# Mutating a minibinder against a DUF2147 domain-containing protein

Target, a DUF2147 domain-containing protein: MKTFSKLITATLLILLMSRGLFAQSVNKADAVLGIFQSPEGDRKIEIYKDNDQYVGKLVAITAANGKAKVGTVVLKGFTFSKGTWQGKVYLPARNSEYPATLTLPDAATLTIKVKAGFLSQSKNWARVKPLY

Starting binder: SFLELLEFLQDSGRNPRTRRHLIRILIRLIRRYIRRKNGENAGASAAGGTTFEVDPNADAADLKDMIFPIFDILDFDSDDFERYLRRSLREELR

Here is the predicted structure of the unmutated complex.
């Protein structure tokens, strides 16, 4: 009975240590990685890491007449500081770029805020579950 | 369409006094349009995740610096905004 109790204790410690290792490997800046769908449902972007910067590309689009297509890089040069990502949004229709901020108000929601002069737009994008 | 509207606005704004008056009218019309769009987005479950803000101290030195960003970042039918603007300007400049 004493040997069995030690085996159960060791197993629990290993499981706890494994959970801790996974948690320690998660970078807060990396929380933005993944696939997100626009609130309109017509676009999906994938955010990935390129060197020390975060980049987003279109991976799905339903627009018929836009200059945007799958593979277009629309989030450029994002760096993480003080809980937010700062970078630029590329808008293909007129080949324009504007300063933008990413935030994660929760694990399932990405807020993209674009500032263009006196006008700002905030959109809440929904995280898409990974496909296998 | 958009180029024609931009040319009209630039021609109307050749005089600096007229240009400043036109900019103030445009800011007022844009604020009204934005309030409508924000209200519509709040009422729609999917589109409720989009909001717009207008700087309360908005001022612009050049009409295209105001108009191009609007067409770039208003995630809506640009024809609807253009029709709204043409109709509203006709009423204001009558």
């Amino acid at each position: 009975m004493k040997t069995f109790s030690k085996l159960i204790t060791a197993t629990l410690l290993i499981l706890l240590m494994s959970r801790g290792l996974f948690a320690q490997s998660v970078n807060k800046a990396d929380a933005v990685l993944g696939i997100f769908q626009s609130p309109e449902g017509d676009r999906k972007i994938e955010i990935y890491k390129d060197n020390d910067q975060y980049v987003g590309k279109l991976v799905a689009i339903t627009a018929a007449n836009g200059k945007a297509k799958v593979g277009t890089v629309v989030l450029k040069g994002f760096t993480f500081s003080k809980g937010t990502w700062q970078g630029k949004v590329y808008l293909p229709a007129r080949n324009s770029e504007y300063p933008a901020t990413l935030t994660l108000p929760d694990a399932a929601t990405l807020t993209i805020k674009v500032k263009a002069g006196f006008l700002s737009q905030s959109k809440n994008w929904a995280r898409v579950k990974p496909l296998y | 369409s958009f180029l024609e509207l931009l040319e009209f606005l630039q021609d109307s704004g050749r005089n600096p006094r007229t240009r400043r008056h036109l900019i103030r009218i445009l800011i007022r019309l844009i604020r009204r349009y934005i309030r409508r769009k924000n209200g519509e987005n709040a009422g729609a479950s999917a589109a409720g995740g989009t909001t717009f803000e207008v700087d309360p101290n908005a001022d612009a030195a050049d009409l295209k610096d105001m108009i191009f960003p609007i067409f770039d970042i208003l995630d809506f039918d640009s024809d609807d905004f253009e029709r709204y603007l043409r109709r509203s300007l006709r009423e204001e400049l009558r």

All structures and binding effects described here are computed rather than measured.

## Strand 1 and helix 3

Q: What happens when the binder takes Gly49Ser in a loop, Thr50Tyr in strand 1 and Asp72Ala in helix 3?

A: Binding is predicted to diminish sharply. Binder Asp72 forms a salt bridge with target Arg94 and hydrogen bonds with target Ser96 and Tyr98, all impossible for alanine's methyl group. Binder Ser49 keeps the backbone bond to target Asn124, while Tyr50 gives up target Gln121. Losing the carboxylate is a plausible main cause, though the mutations are not tested separately.

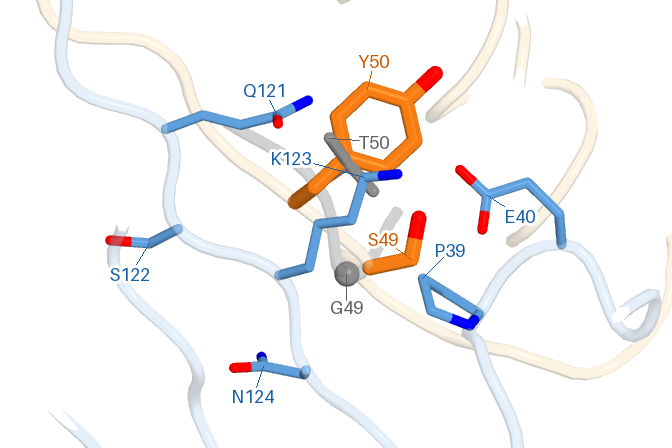
Thr50Tyr and Gly49Ser near target Gln121, Lys123 and Asn124, with old side chains gray, new ones orange and target residues blue. Each close-up shows one of several predicted models, with close polar atoms joined by dashes; the description keeps to bonds found in a majority of the models.

Q: How does the starting binder respond to Ala47Ser in a loop, with Phe68Glu and Asp75Tyr in helix 3?

A: This step is predicted to boost binding and becomes the baseline. Binder Phe68 rests against target Arg94, whereas Glu68 pairs with its charge. Binder Asp75 sits near the similarly charged target Glu40, whereas neutral Tyr75 lies against target Ala93. Ser47 makes no lasting contact, so better charge matching may explain the gain.

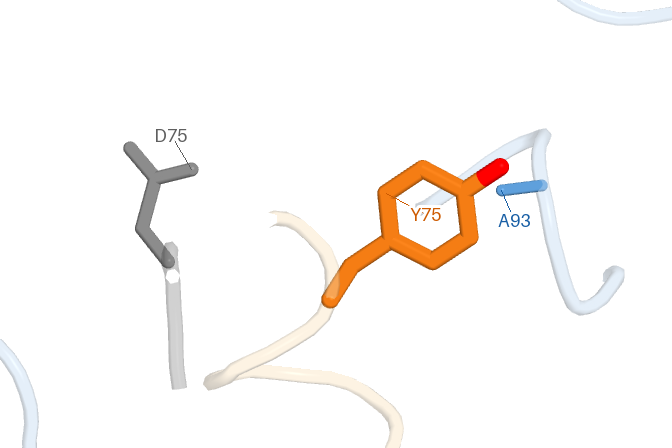
Asp75Tyr beside target Ala93, with the old binder laid onto the new pose.

Q: What follows from Ile34Leu in helix 2, Gly48Val in a loop and Glu53Asp in strand 1?

A: They are predicted to destabilize the complex greatly. Binder Asp53 keeps the backbone bond to target Ser120 but loses the salt bridge to target Lys113, perhaps because aspartate is shorter. Binder Leu34 only grazes target Leu119, where isoleucine packed, and Val48 adds just a faint contact with target Pro39.

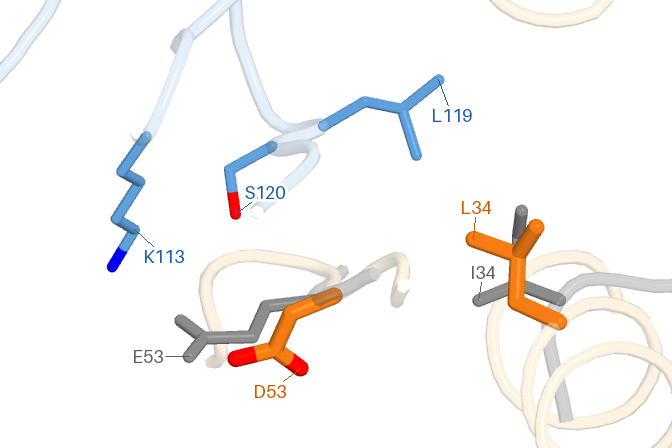
Glu53Asp and Ile34Leu with target Lys113, Leu119 and Ser120.

Q: How do Phe2Arg in helix 1 and Met66Gln and Ile73Glu in helix 3 fare?

A: A large drop in binding is predicted. Binder Ile73 nestles among target Val114, Ala116, Leu119 and Gln121, a largely nonpolar patch that probably disfavors a charge, and Glu73 finds no stable partner. Binder Arg2 loses contact with the likewise positive target Arg94, while Gln66 still touches target Phe118. The binder shifts, and its Asp72 loses both hydrogen bonds.

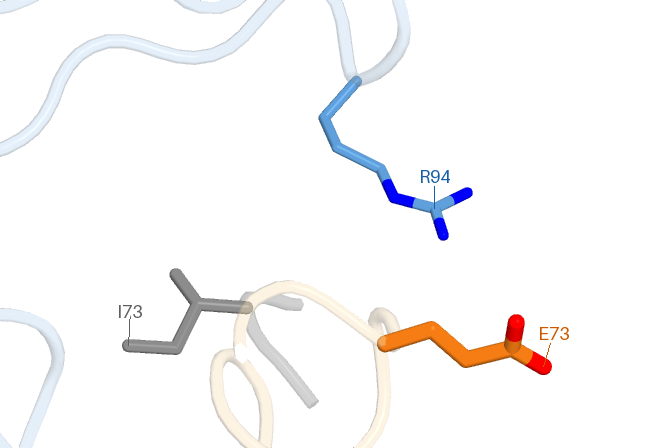
Ile73Glu and target Arg94, with the old binder superimposed on the new pose.

Q: What if strand 1 takes Thr50Ile, Glu53Ile and Val54Ile?

A: The complex is predicted to be much less stable. Binder Ile50 reaches target Pro39 and Glu40, and Ile54 stays on target Phe118, but Ile53 cannot pair with target Lys113. Binder Glu68 also loses its salt bridge to target Arg94. Isoleucine generally suits strands, yet the added packing apparently fails to compensate.

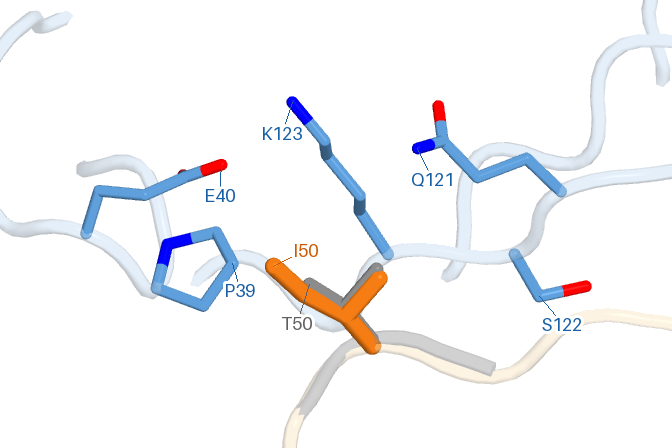
Thr50Ile among target Pro39, Glu40, Gln121 and Lys123.

Q: What is the effect of Glu53Arg in strand 1, Ala58Ser in the following loop and Tyr75Ala in helix 3?

A: They are predicted to diminish binding severely. The binder cannot be placed reliably, so there are no new contacts to explain the result. Judging from the baseline, binder Arg53 could repel target Lys113, Ser58 would bring a polar group to target Phe118, and Ala75 would lack the ring that meets target Ala93.

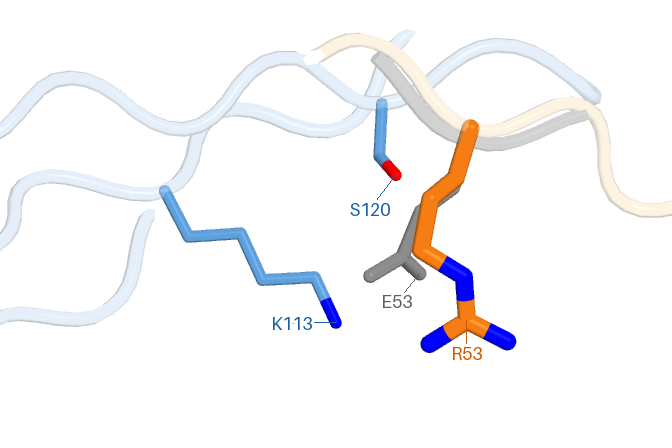
Glu53Arg with target Lys113 and Ser120.

## Around target Arg94 and Tyr98

Q: What happens when three binder acids become amides through Glu53Asn, Glu68Asn and Asp72Asn?

A: This step is predicted to destabilize the complex. Binder Asn72 still hydrogen bonds to target Arg94 and Tyr98, but Asn68 disengages and Asn53 keeps only its backbone bond. The salt bridges of all three positions disappear, suggesting that neutral hydrogen bonding replaces charge pairing only in part.

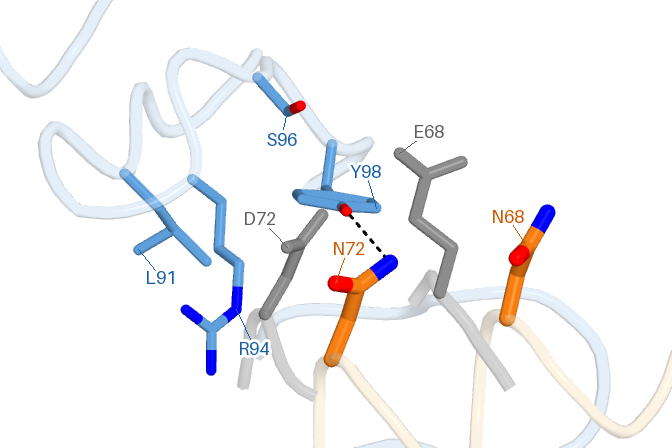
Asp72Asn and Glu68Asn near target Arg94, Ser96 and Tyr98.

Q: How does the baseline respond to Ile34Thr in helix 2, Phe52Leu in strand 1 and Asp72Gly in helix 3?

A: Predicted binding falls steeply. Binder Gly72 abandons the network with target Arg94, Ser96 and Tyr98, and glycine may also loosen the helix. The smaller, polar Thr34 leaves target Leu119, while binder Leu52 keeps the same partners as phenylalanine.

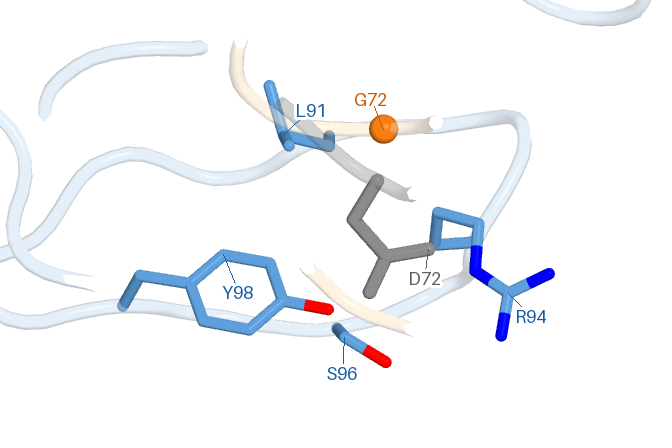
Asp72Gly with target Leu91, Arg94, Ser96 and Tyr98.

## Around target Phe118 and Leu119

Q: What comes of Phe2Tyr in helix 1, Ala46Val in a loop and Val54Leu in strand 1?

A: Together they are predicted to stabilize the complex, and all three enter the baseline. Binder Leu54 spans target Phe118 and Leu119, where valine reached only Phe118. Binder Tyr2 touches target Ala93 as well as Arg94, while Val46 has no persistent partner. Elsewhere, binder Thr50 gains a hydrogen bond to target Glu40. Broader packing may drive the gain, which comes even though binder Glu53 loses its salt bridge to target Lys113.

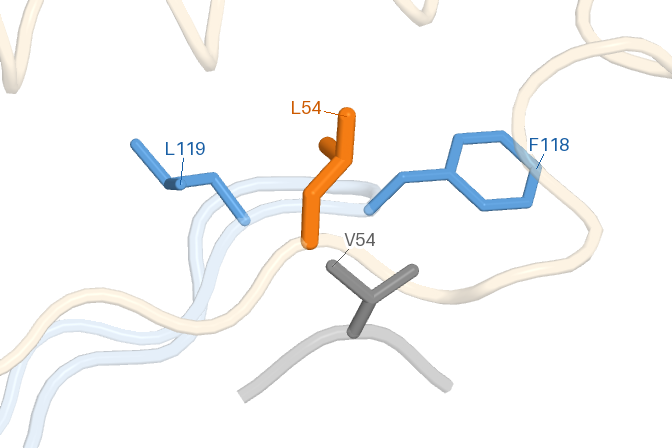
Val54Leu beside target Phe118 and Leu119.

Q: What do the loop mutations Val46Ala and Ser47Gly do alongside Leu54Ala in strand 1?

A: They are predicted to diminish binding greatly. Binder Ala54 keeps target Phe118 but no longer reaches Leu119. Neither loop position holds the target before or after, so reduced hydrophobic cover is a likely cause, although glycine's flexibility could contribute.

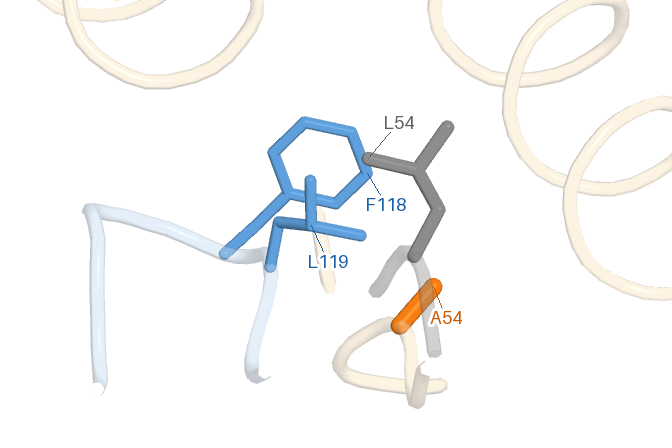
Leu54Ala beside target Phe118 and Leu119.

Q: How do Ile34Leu in helix 2, Gly49Ser in a loop and Leu74Phe in helix 3 affect the complex?

A: Strong destabilization is predicted. Binder Leu74 lies against target Leu119, and the bulkier Phe74 loses that contact, possibly through poor fit. Binder Leu34 now packs against target Leu119 and Ser49 against target Pro39, but neighboring binder Thr50 loses its hydrogen bonds to target Glu40 and Lys123.

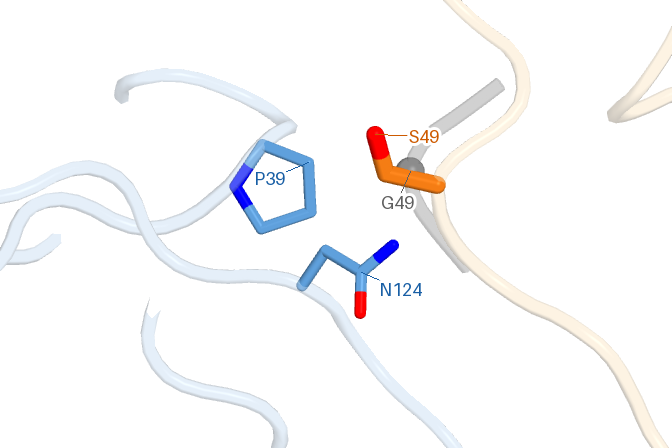
Gly49Ser with target Pro39 and Asn124.

## Along the binder's helix 3

Q: What results from Glu53Asp in strand 1 with Leu74Ile and Asp77Phe in helix 3?

A: Binding is expected to diminish markedly. Binder Phe77 removes a negative charge near target Glu40 and packs against target Val114, but sacrifices aspartate's hydrogen bond to target Gln121 and salt bridge to target Lys123. Binder Ile74 merely brushes target Leu119, and Asp53 keeps its backbone bond. The lost interactions may outweigh what the ring adds.

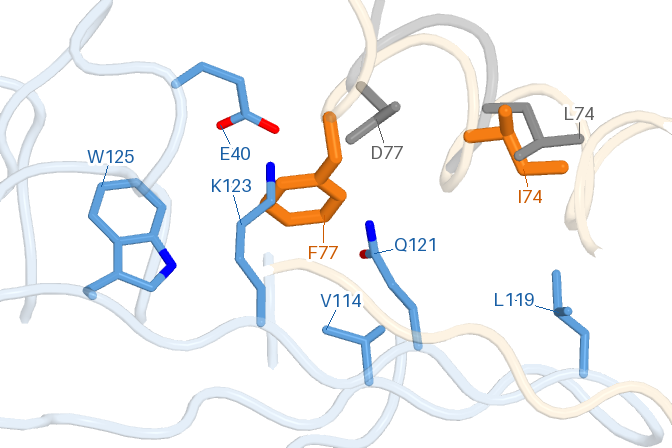
Asp77Phe and Leu74Ile among target Glu40, Val114, Leu119, Gln121 and Lys123.

Q: What if consecutive helix residues change through Glu68Ala, Pro69Glu and Ile70Ser?

A: The step is predicted to destabilize the complex substantially. Binder Ala68 cannot form the salt bridge to target Arg94. Binder Pro69 fits against target Tyr98, Ala116 and Gly117, whereas Glu69 only skims the latter two. Binder Ser70 adds hydrogen bonds to the target backbone at Ala116 and Phe118, seemingly too little in return.

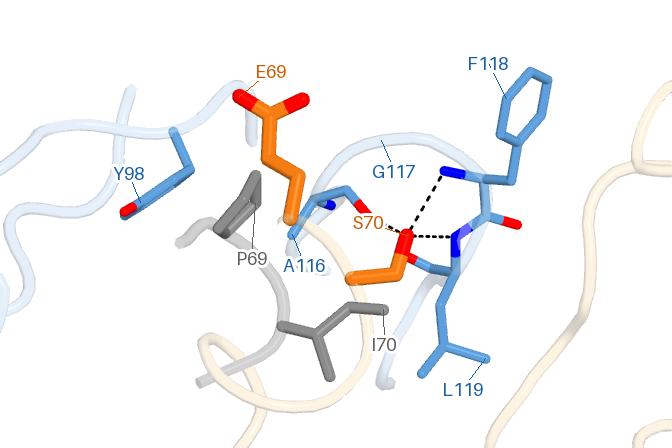
Ile70Ser and Pro69Glu near target Tyr98, Ala116, Gly117 and Phe118.

Q: How does Pro69Glu fare with Ile73Ala and, in the loop after the helix, Ser78Met?

A: Much weaker binding is predicted. Binder Ile73 contacts target Leu91, Val114, Ala116, Leu119 and Gln121, of which Ala73 retains only Leu119. Binder Glu69 now lies on target Gly117 and Phe118, and Met78 loses a backbone hydrogen bond with target Lys67. The binder moves, consistent with Ile73 acting as an anchor.

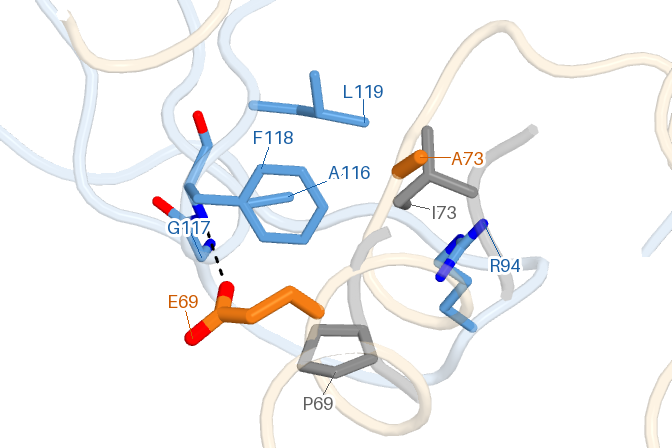
Ile73Ala and Pro69Glu with target Ala116, Gly117, Phe118 and Leu119, the old binder overlaid on the new pose.

Q: What follows from Tyr2Trp in helix 1, Leu54Tyr in strand 1 and Phe76Gln in helix 3?

A: These mutations are predicted to diminish binding. Binder Phe76 sits against target Arg43, Lys67, Ala68, Leu91 and Pro92, and polar Gln76 holds none of them. Binder Trp2 scarcely meets target Arg94, while Tyr54 still covers target Phe118 and Leu119. Lost ring packing at positions 76 and 2 is a reasonable explanation.

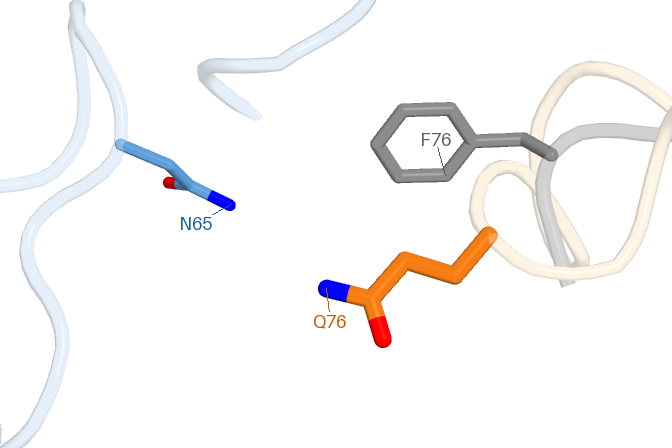
Phe76Gln and target Asn65, with the old binder laid onto the new pose.

Q: What do Asp65Ser, Ile70Phe and Asp72Thr, all in helix 3, do?

A: They are predicted to destabilize the complex heavily, so the baseline stands. Binder Thr72 still touches target Arg94 but loses the salt bridge and the hydrogen bonds to target Ser96 and Tyr98, and the binder changes position. Binder Ser65 and Phe70 keep their predecessors' contacts, which points tentatively to the missing aspartate.

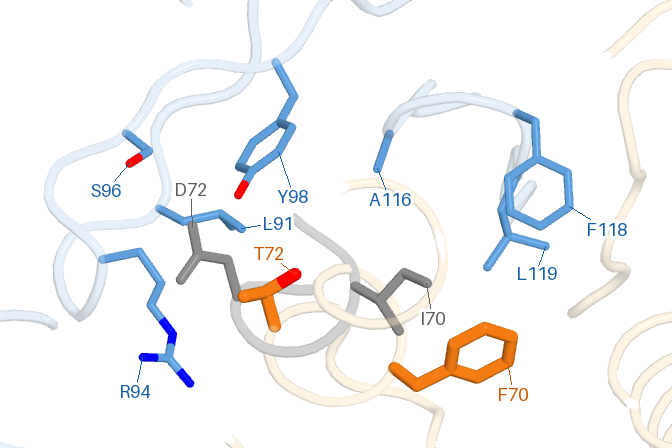
Asp72Thr and Ile70Phe with target Arg94, Ser96, Tyr98 and Leu119.

## The whole interface

The best design carries Phe2Tyr, Ala46Val, Ala47Ser, Val54Leu, Phe68Glu and Asp75Tyr, and is predicted to bind far better than the starting binder, with a confidently modelled interface.

Its sequence: SYLELLEFLQDSGRNPRTRRHLIRILIRLIRRYIRRKNGENAGASVSGGTTFELDPNADAADLKDMIEPIFDILYFDSDDFERYLRRSLREELR

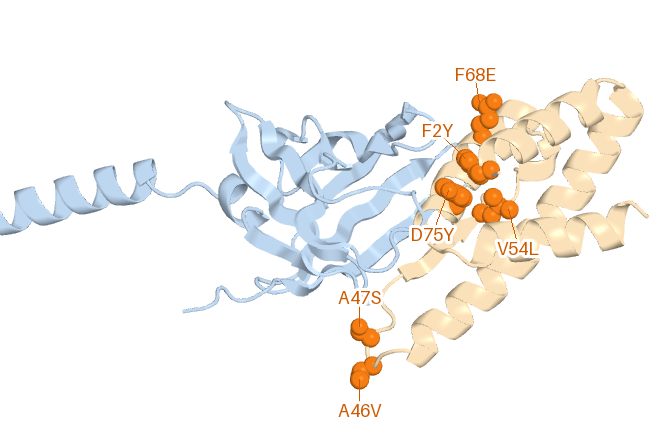
The final complex, with the target pale blue, the binder pale orange and side chains that differ from the start as orange spheres.

Because every step combines mutations, preferences at single positions are inferences. The predictions favor acids facing target Arg94: glutamate at binder position 68 and aspartate at 72, which also bonds to target Ser96 and Tyr98. They favor nonpolar cover over the target stretch from Val114 to Leu119, supplied by binder Leu54, Pro69, Ile70, Ile73 and Leu74, beside a strand whose backbone pairs with the target's. Around this core, they favor aromatic rings at binder positions 2, 75 and 76, and polar Thr50 and Asp77 facing target Lys123.

The predictions disfavor removing those acids, putting charge at binder position 69 or 73, and shrinking 54 or 73 to alanine. Binder Glu53 is best retained too: its salt bridge appears dispensable, but every step that replaces it is predicted to diminish binding.